# Tuning a minibinder against TolA

The target is the cell envelope biogenesis protein TolA, or possibly one domain of it: MNFIKPTLATALLGLSALTFGAHAQSIMTPKEIDAQYNSDQKRCDALKGNDKDVCQTQAKATRDNAKADAKQAKEQAESRHDATKEKRDNDYKVAKEKCDVMSGNAKDACMADAKTRYGK

The starting design is a 91-residue minibinder: QTLAGNLADIWIVFIIAVSEVEAAAESASESTAAEVEAIIDELTAIHEEKAEEVIDIIENRPDLEDKGYGLIFQMADTVEEKADEARALLN

Co-folded model of the target and the binder:
């Protein structure tokens, strides 16, 4: 069931449970969500009438809520990543502009340093 | 946002992308599923190697923070590229 190799998961947990746990807490993958839904629906089969209807409705709600939570977590992670990249790209532009007061080898060294610092 | 936070965010993106591709591959032919699995194995190996480097920077070499961000951006690019490659096979 687990897609993540134990070695990588162990290393990330060792880094900082406080930091990593705060970001990764309580999301279920699409595969886990569907597996839980199928299990819940199977349990509903033992019920009858309105009890079965409530059971099935709850299972659907649980699935749909988990999918919404996973979508939100992914979008927030992507948004934070994109913001970090954009801010560093903007800082690189400023670093390049500061090189313009220089000439010759000094400007070339300034530009090379900026590229190295910002991974360009 | 800290370097550790960015690592955690890319981990979330990676986990969900892999799970989505795996779910989509369940209805594919055996040969297509094998090709997709090979792509995901390659993605995972690259992701793990770079994640370990980022962790080492966080724990032992905070002076290399800029390199850490470069590794994070490479990890994000690799997830996108490999997930797109896998999805193209699954149509």

The site is mostly helical. At the start, the binder's first helix runs past target residues T29, P30 and K31 and along a stretch bearing K74, A77, R80, H81, T84, K85 and R88, part of which also meets its third helix. Hydrophobic residues near the target's N-terminus touch the first and second helices.

The structures and outcomes here all come from a computational model, not from measurements. Each design adds mutations to the best binder so far, the incumbent, and the target never changes.

## Design 1: D9W and E22V

Binder D9 rests against target A77 and forms a salt bridge with R80, while binder E22 touches target F3 and pairs with K31. In the prediction, D9W with E22V appears highly detrimental to binding.

The model cannot place this variant reliably. Losing both salt bridges is a plausible cause, though their effects cannot be separated.

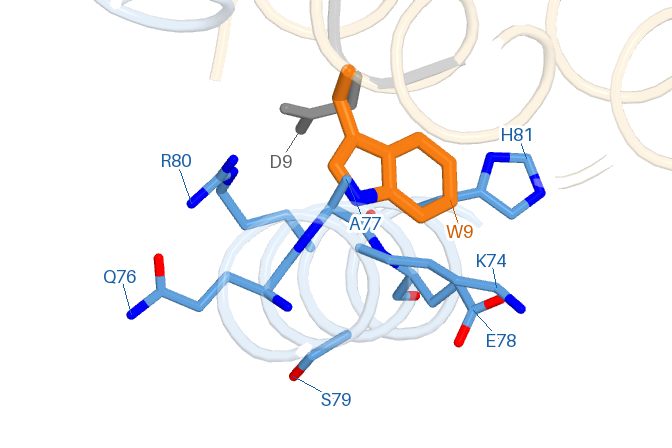
D9W overlaid on the incumbent's pose, with the old side chain gray, the new one orange and target residues, including A77 and R80, blue. The close-ups each come from a single predicted structure, whose polar contacts are dashed; the description keeps to bonds found in a majority of the models.

## Design 2: V13F and T44I

On the first helix, V13 grazes target K74, A77 and E78. On the second, T44 only just reaches target K5. The pair V13F and T44I is predicted to be neutral for binding, so the incumbent stays.

F13 meets target H81, but binder N6 loses its hydrogen bond to target T84. Gains and losses may simply cancel.

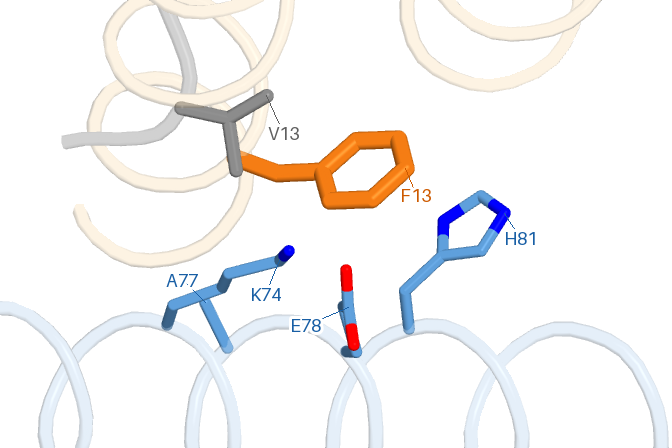
V13F beside target K74, A77, E78 and H81.

## Design 3: V18F and I72T

Binder V18 sits against target F3, and I72, on the third helix, brushes target H81. Versus the incumbent, the V18F and I72T variant is predicted to be much the weaker binder.

No dependable pose emerges. A bulkier ring may crowd its neighbors, or polar threonine may loosen the binder's own packing.

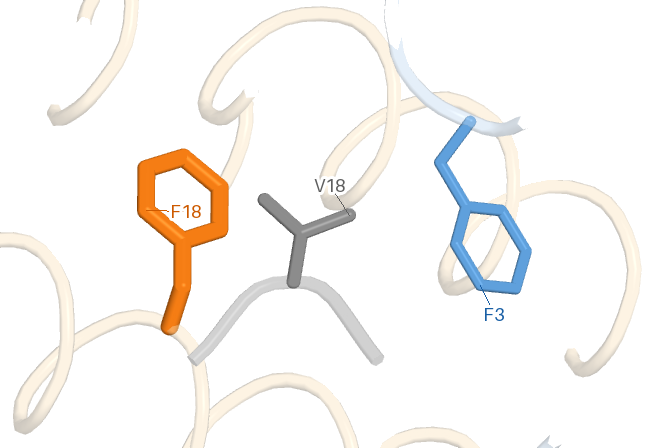
V18F overlaid on the incumbent's pose, with target F3.

## Design 4: W11E and E59H

The large ring of binder W11 lies against target L8, L12 and F20, while E59, on the second helix, contacts target L15. Combining W11E with E59H improves predicted binding, and this design becomes the incumbent.

E11 keeps only target F20, and H59 has no lasting partner. Binder I15 and V18 also let go of target I4 and F3. These losses do not readily explain the gain, but they suggest that some packing against the target's N-terminal region is dispensable.

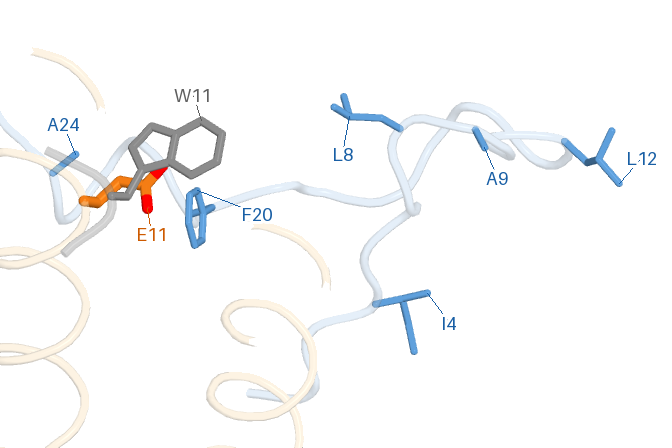
W11E among target L8, L12 and F20.

## Design 5: I15A and A23L

Along the first helix, I15 now skims target T29, and A23 has no regular contact. Given I15A and A23L, the model expects improved binding, so both are carried forward.

A15 remains marginal, whereas L23 settles against target P30 and K31. Leucine's longer reach probably helps it cover the proline ring and the nonpolar stem of the lysine, although I15A may contribute too.

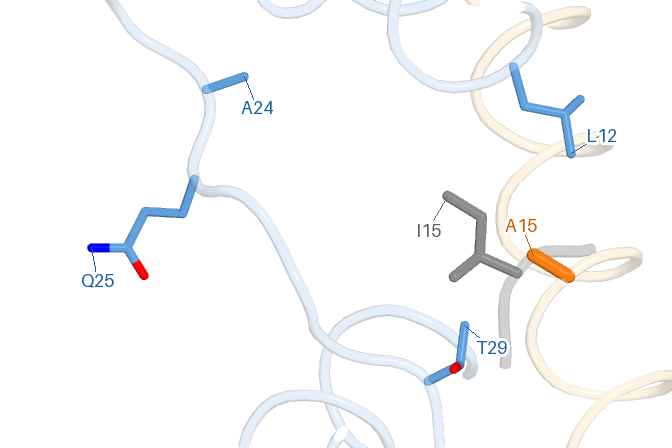
I15A with target L12, A24, Q25 and T29.

## Design 6: E22S and F73W

Binder E22 touches target F3 and pairs with K31. On the third helix, F73 nestles among target H81, T84, K85 and R88. E22S with F73W appears strongly detrimental to modelled binding.

S22 hardly reaches target K31, and W73 contacts target K85 and K120. Serine cannot supply the salt bridge, and tryptophan may be too large for phenylalanine's niche. Either could account for the drop.

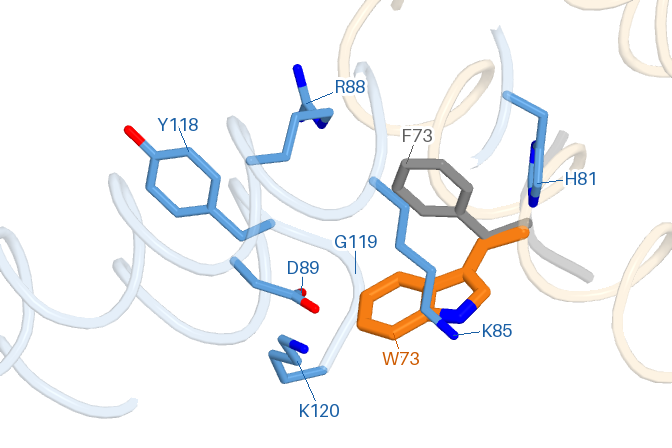
F73W with target H81, K85, R88 and K120.

## Design 7: I40M and E48V

On the second helix, I40 makes no consistent target contact and E48 leans on target L8. The combination of I40M and E48V is computed to be neutral for binding and is not kept.

The pose shifts, with M40 still unengaged and V48 grazing target L12. Neither position seems to carry much of the interface.

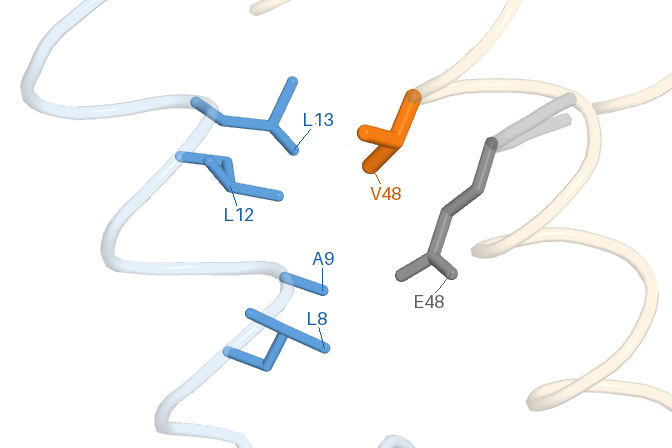
E48V near target L8, A9, L12 and L13.

## Design 8: V18I and L23D

Binder V18 has no stable partner in the incumbent, while L23 covers target P30 and K31. Against the incumbent, the V18I and L23D variant is expected to be the weaker binder.

I18 stays out of contact, and D23 lands near the negative charge of target D34. Target K31 also switches its salt bridge from binder E22 to E26. Lost packing and repulsion at position 23 are the likely costs.

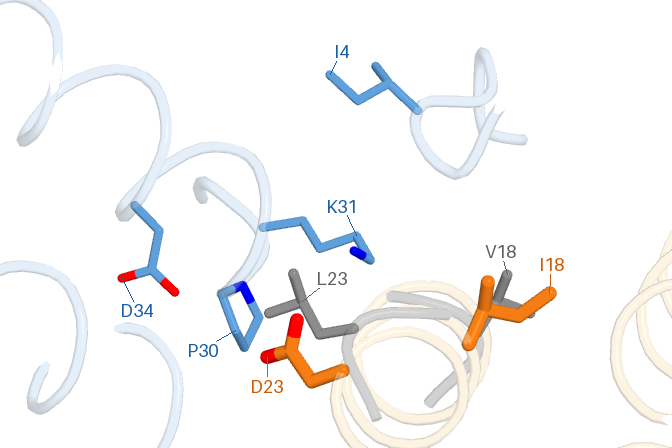
L23D and V18I with target I4, P30, K31 and D34.

## Design 9: E22I and F73G

Binder E22 pairs its charge with target K31, and the F73 ring lies along the target helix from H81 to R88. Together, E22I and F73G greatly weaken predicted binding.

The binder repositions. I22 touches target L12 and K31 without a salt bridge, and G73 scarcely meets target H81. Glycine removes the ring and tends to destabilize helices, which may compound the lost charge pair.

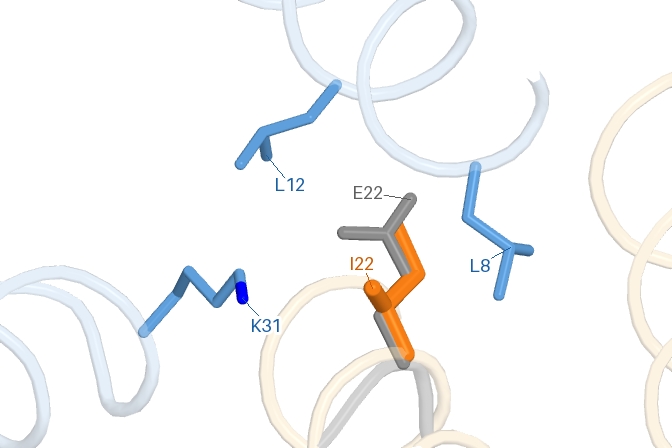
E22I with target L8, L12 and K31, the old binder overlaid on the new pose.

## Design 10: N6D and Y69Q

Binder N6 hydrogen-bonds to target T84, and Y69, on the third helix, rests on target T84 and R88. With N6D and Y69Q, the model expects diminished binding.

D6 only brushes target T84, and Q69 retains just R88. Both mutations loosen the hold on the same threonine, a plausible reason for the decline.

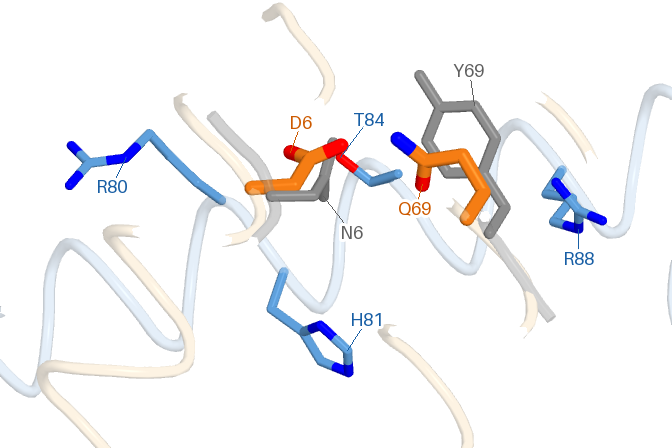
Y69Q and N6D beside target R80, H81, T84 and R88.

## Design 11: S19D and L23Q

Binder S19 tucks against target T29 and P30 and hydrogen-bonds to the backbone of K31. One turn along, binder L23 lies on target P30 and K31. S19D with L23Q appears very detrimental to computed binding.

In a shifted pose, D19 keeps the backbone bond and adds one to target T29, while Q23 bonds to target D34. Extra hydrogen bonds need not help: the cost of burying a charge or surrendering leucine's packing may outweigh them.

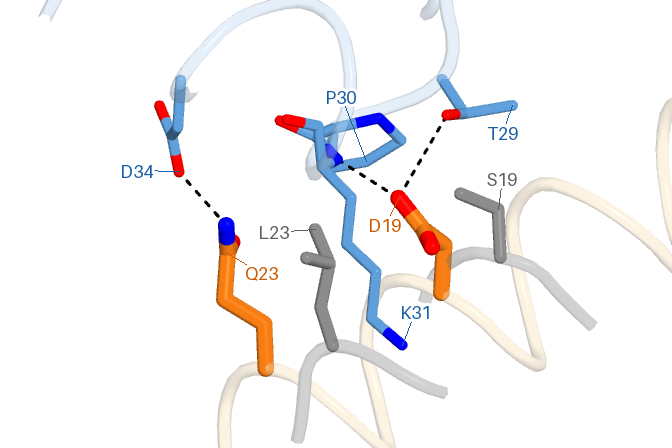
S19D and L23Q with target T29, P30, K31 and D34.

## Design 12: V18E and I72Q

Binder V18 has no sustained target contact, and I72 only skims target H81. The pair V18E and I72Q is predicted to be highly unfavorable for binding.

The model finds no convincing pose, and the old contacts do not explain why. As in design 3, changing these two hydrophobic residues may disturb the binder's fold.

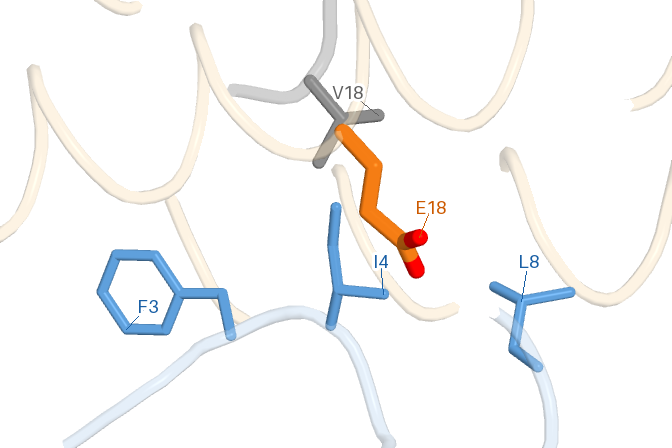
V18E overlaid on the incumbent's pose, with target F3, I4 and L8.

## Design 13: F14K and A15S

Binder F14 contacts target L8, and its neighbor A15 lightly touches target T29. The F14K and A15S variant is predicted to bind about as well as the incumbent, which stays.

K14 finds no regular partner, S15 remains peripheral, and binder S19 gains a hydrogen bond to target T29. The ring's contact with target L8 seems expendable.

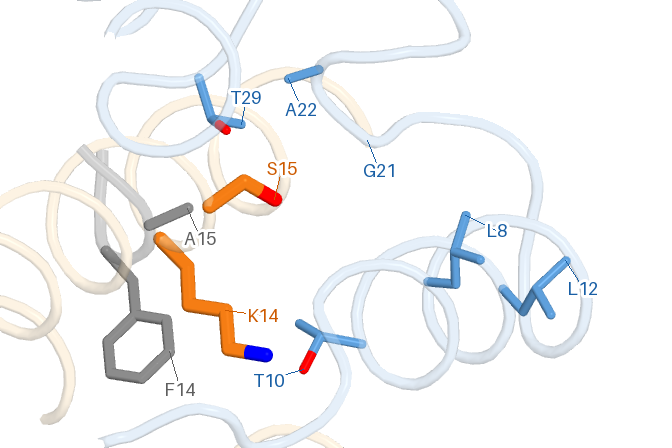
A15S and F14K with target L8, G21, A22 and T29.

## Design 14: E11L and D66E

Binder E11 now lies against target L12. On the third helix, D66 forms a salt bridge with target R88 and touches R117. Pairing E11L with D66E weakens modelled binding.

L11 meets target L15, and E66 keeps both partners, so the contacts offer no clear cause. Together with design 4, this hints that position 11 prefers glutamate to a hydrophobic residue, though neither design isolates it.

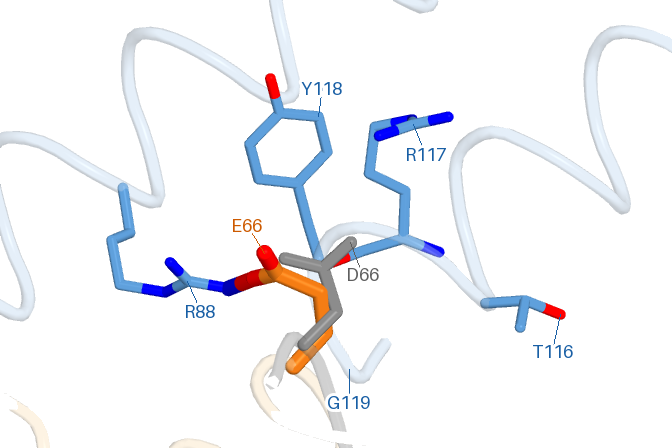
D66E beside target R88 and R117.

## Design 15: I10T and D77Y

Binder I10 sits against target H81, while D77, on the third helix, grazes target K85. Given I10T and D77Y, the model expects essentially unaltered binding, and neither is kept.

T10 only brushes target H81, binder A76 loses that histidine too, and Y77 engages nothing consistently. These contacts with the histidine are probably secondary.

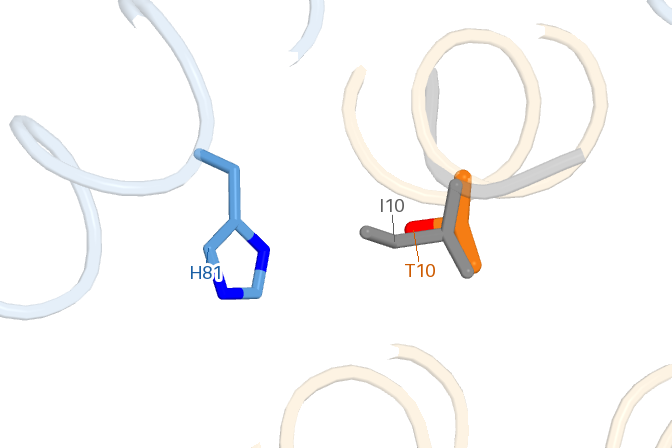
I10T next to target H81.

## Design 16: D9E and E48I

Binder D9 touches target A77 and pairs with R80, while binder E48 rests on target L8. In the model, D9E with E48I appears severely detrimental to binding.

Both new residues keep the same partners, salt bridge included, leaving the result unexplained. Since valine is tolerated at position 48 in design 7, suspicion falls tentatively on the extra length of E9.

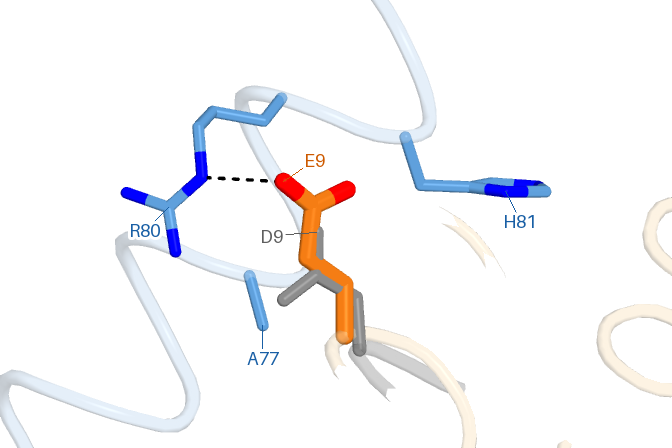
D9E with target A77, R80 and H81.

## Design 17: I10Y and E20Y

Binder I10 contacts target H81, and binder E20 touches target P30 while forming a salt bridge with K74. The combination of I10Y and E20Y is computed to be very unfavorable for binding.

The pose changes. Y10 disengages, Y20 keeps only target P30, and binder E22 loses its pairing with target K31. Giving up the salt bridges to both lysines probably matters, and the bulky rings may also fit poorly.

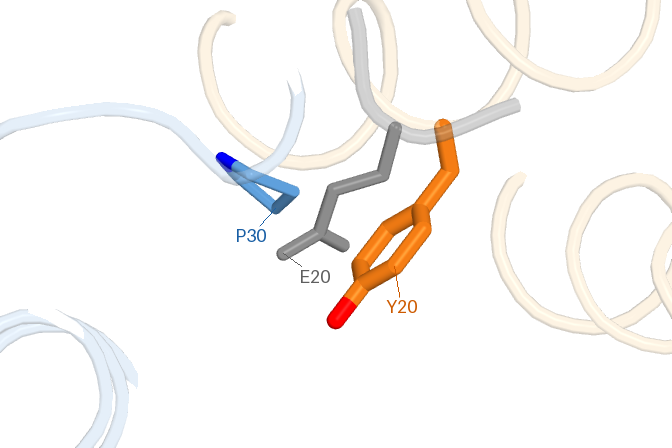
E20Y with target P30, the old binder overlaid on the new pose.

## Design 18: A17T and D66G

On the first helix, A17 has no persistent contact, while binder D66 pairs with target R88 and touches R117. Versus the incumbent, the A17T and D66G variant is predicted to be the stronger binder, and it takes over.

In an adjusted pose, T17 hydrogen-bonds to target K74 and binder V13 meets target A77. G66 merely skims target R88 and T116 through G119. The new bond may help, or releasing the old salt bridge may let the binder settle better.

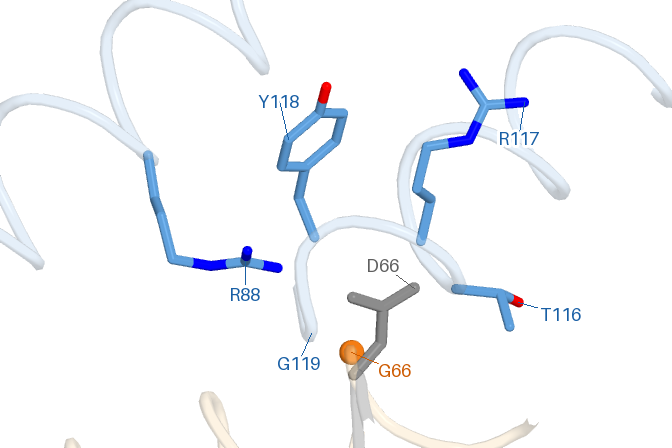
D66G with target R88 and T116 through G119.

## Design 19: V13E and L23E

Binder V13 now lies on target A77 and E78, and binder L23 on target P30 and K31. Adding V13E and L23E weakens predicted binding.

The binder moves. E13 hydrogen-bonds to target H81 and the backbone of E78, and E23 forms a salt bridge with target K67. However, the new glutamates sit near target E78 and D34 respectively, and repulsion likely outweighs the gains.

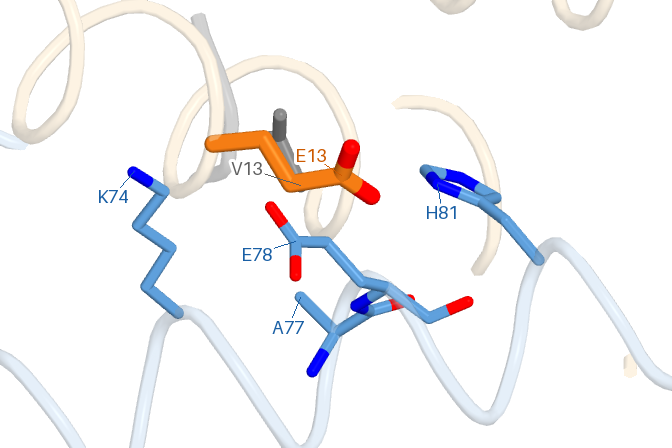
V13E among target K74, A77, E78 and H81.

## What this target wants from a binder

The best overall is design 18, predicted to bind far better than the start. It carries W11E, I15A, A17T, A23L, E59H and D66G.

Its sequence is: QTLAGNLADIEIVFAITVSEVELAAESASESTAAEVEAIIDELTAIHEEKAEEVIDIIHNRPDLEGKGYGLIFQMADTVEEKADEARALLN

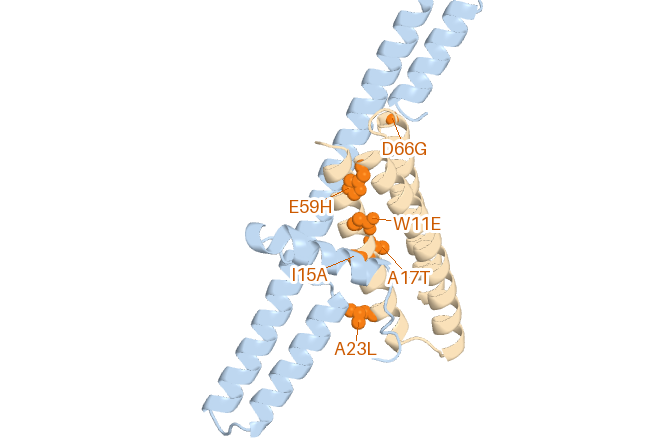
The final complex, with the target pale blue, the binder pale orange and side chains that differ from the start as orange spheres.

The predictions favor an interface carried by the binder's first and third helices, although paired mutations make each residue's role an inference. On the first helix, acidic side chains answer the target's positive charges: binder D9 pairs with target R80, E20 with K74, and E22 with K31. Aspartate looks safer than glutamate at position 9. Small, neutral polar residues supply hydrogen bonds, from binder N6 to target T84, T17 to K74, and S19 to the backbone of K31.

For packing, the model favors leucine at binder position 23 over target P30 and K31. On the third helix it favors aromatic rings, with Y69 against target T84 and R88, and F73 among target H81, T84, K85 and R88. Extensive hydrophobic contact with the target's N-terminal region seems less important.

The predictions argue against acids at binder positions 13 and 23, near target E78 and D34, and against removing the first helix's salt bridges or resizing binder F73. They also favor leaving binder V18 and I72 alone, since residues that hardly meet the target may still hold the binding surface in shape.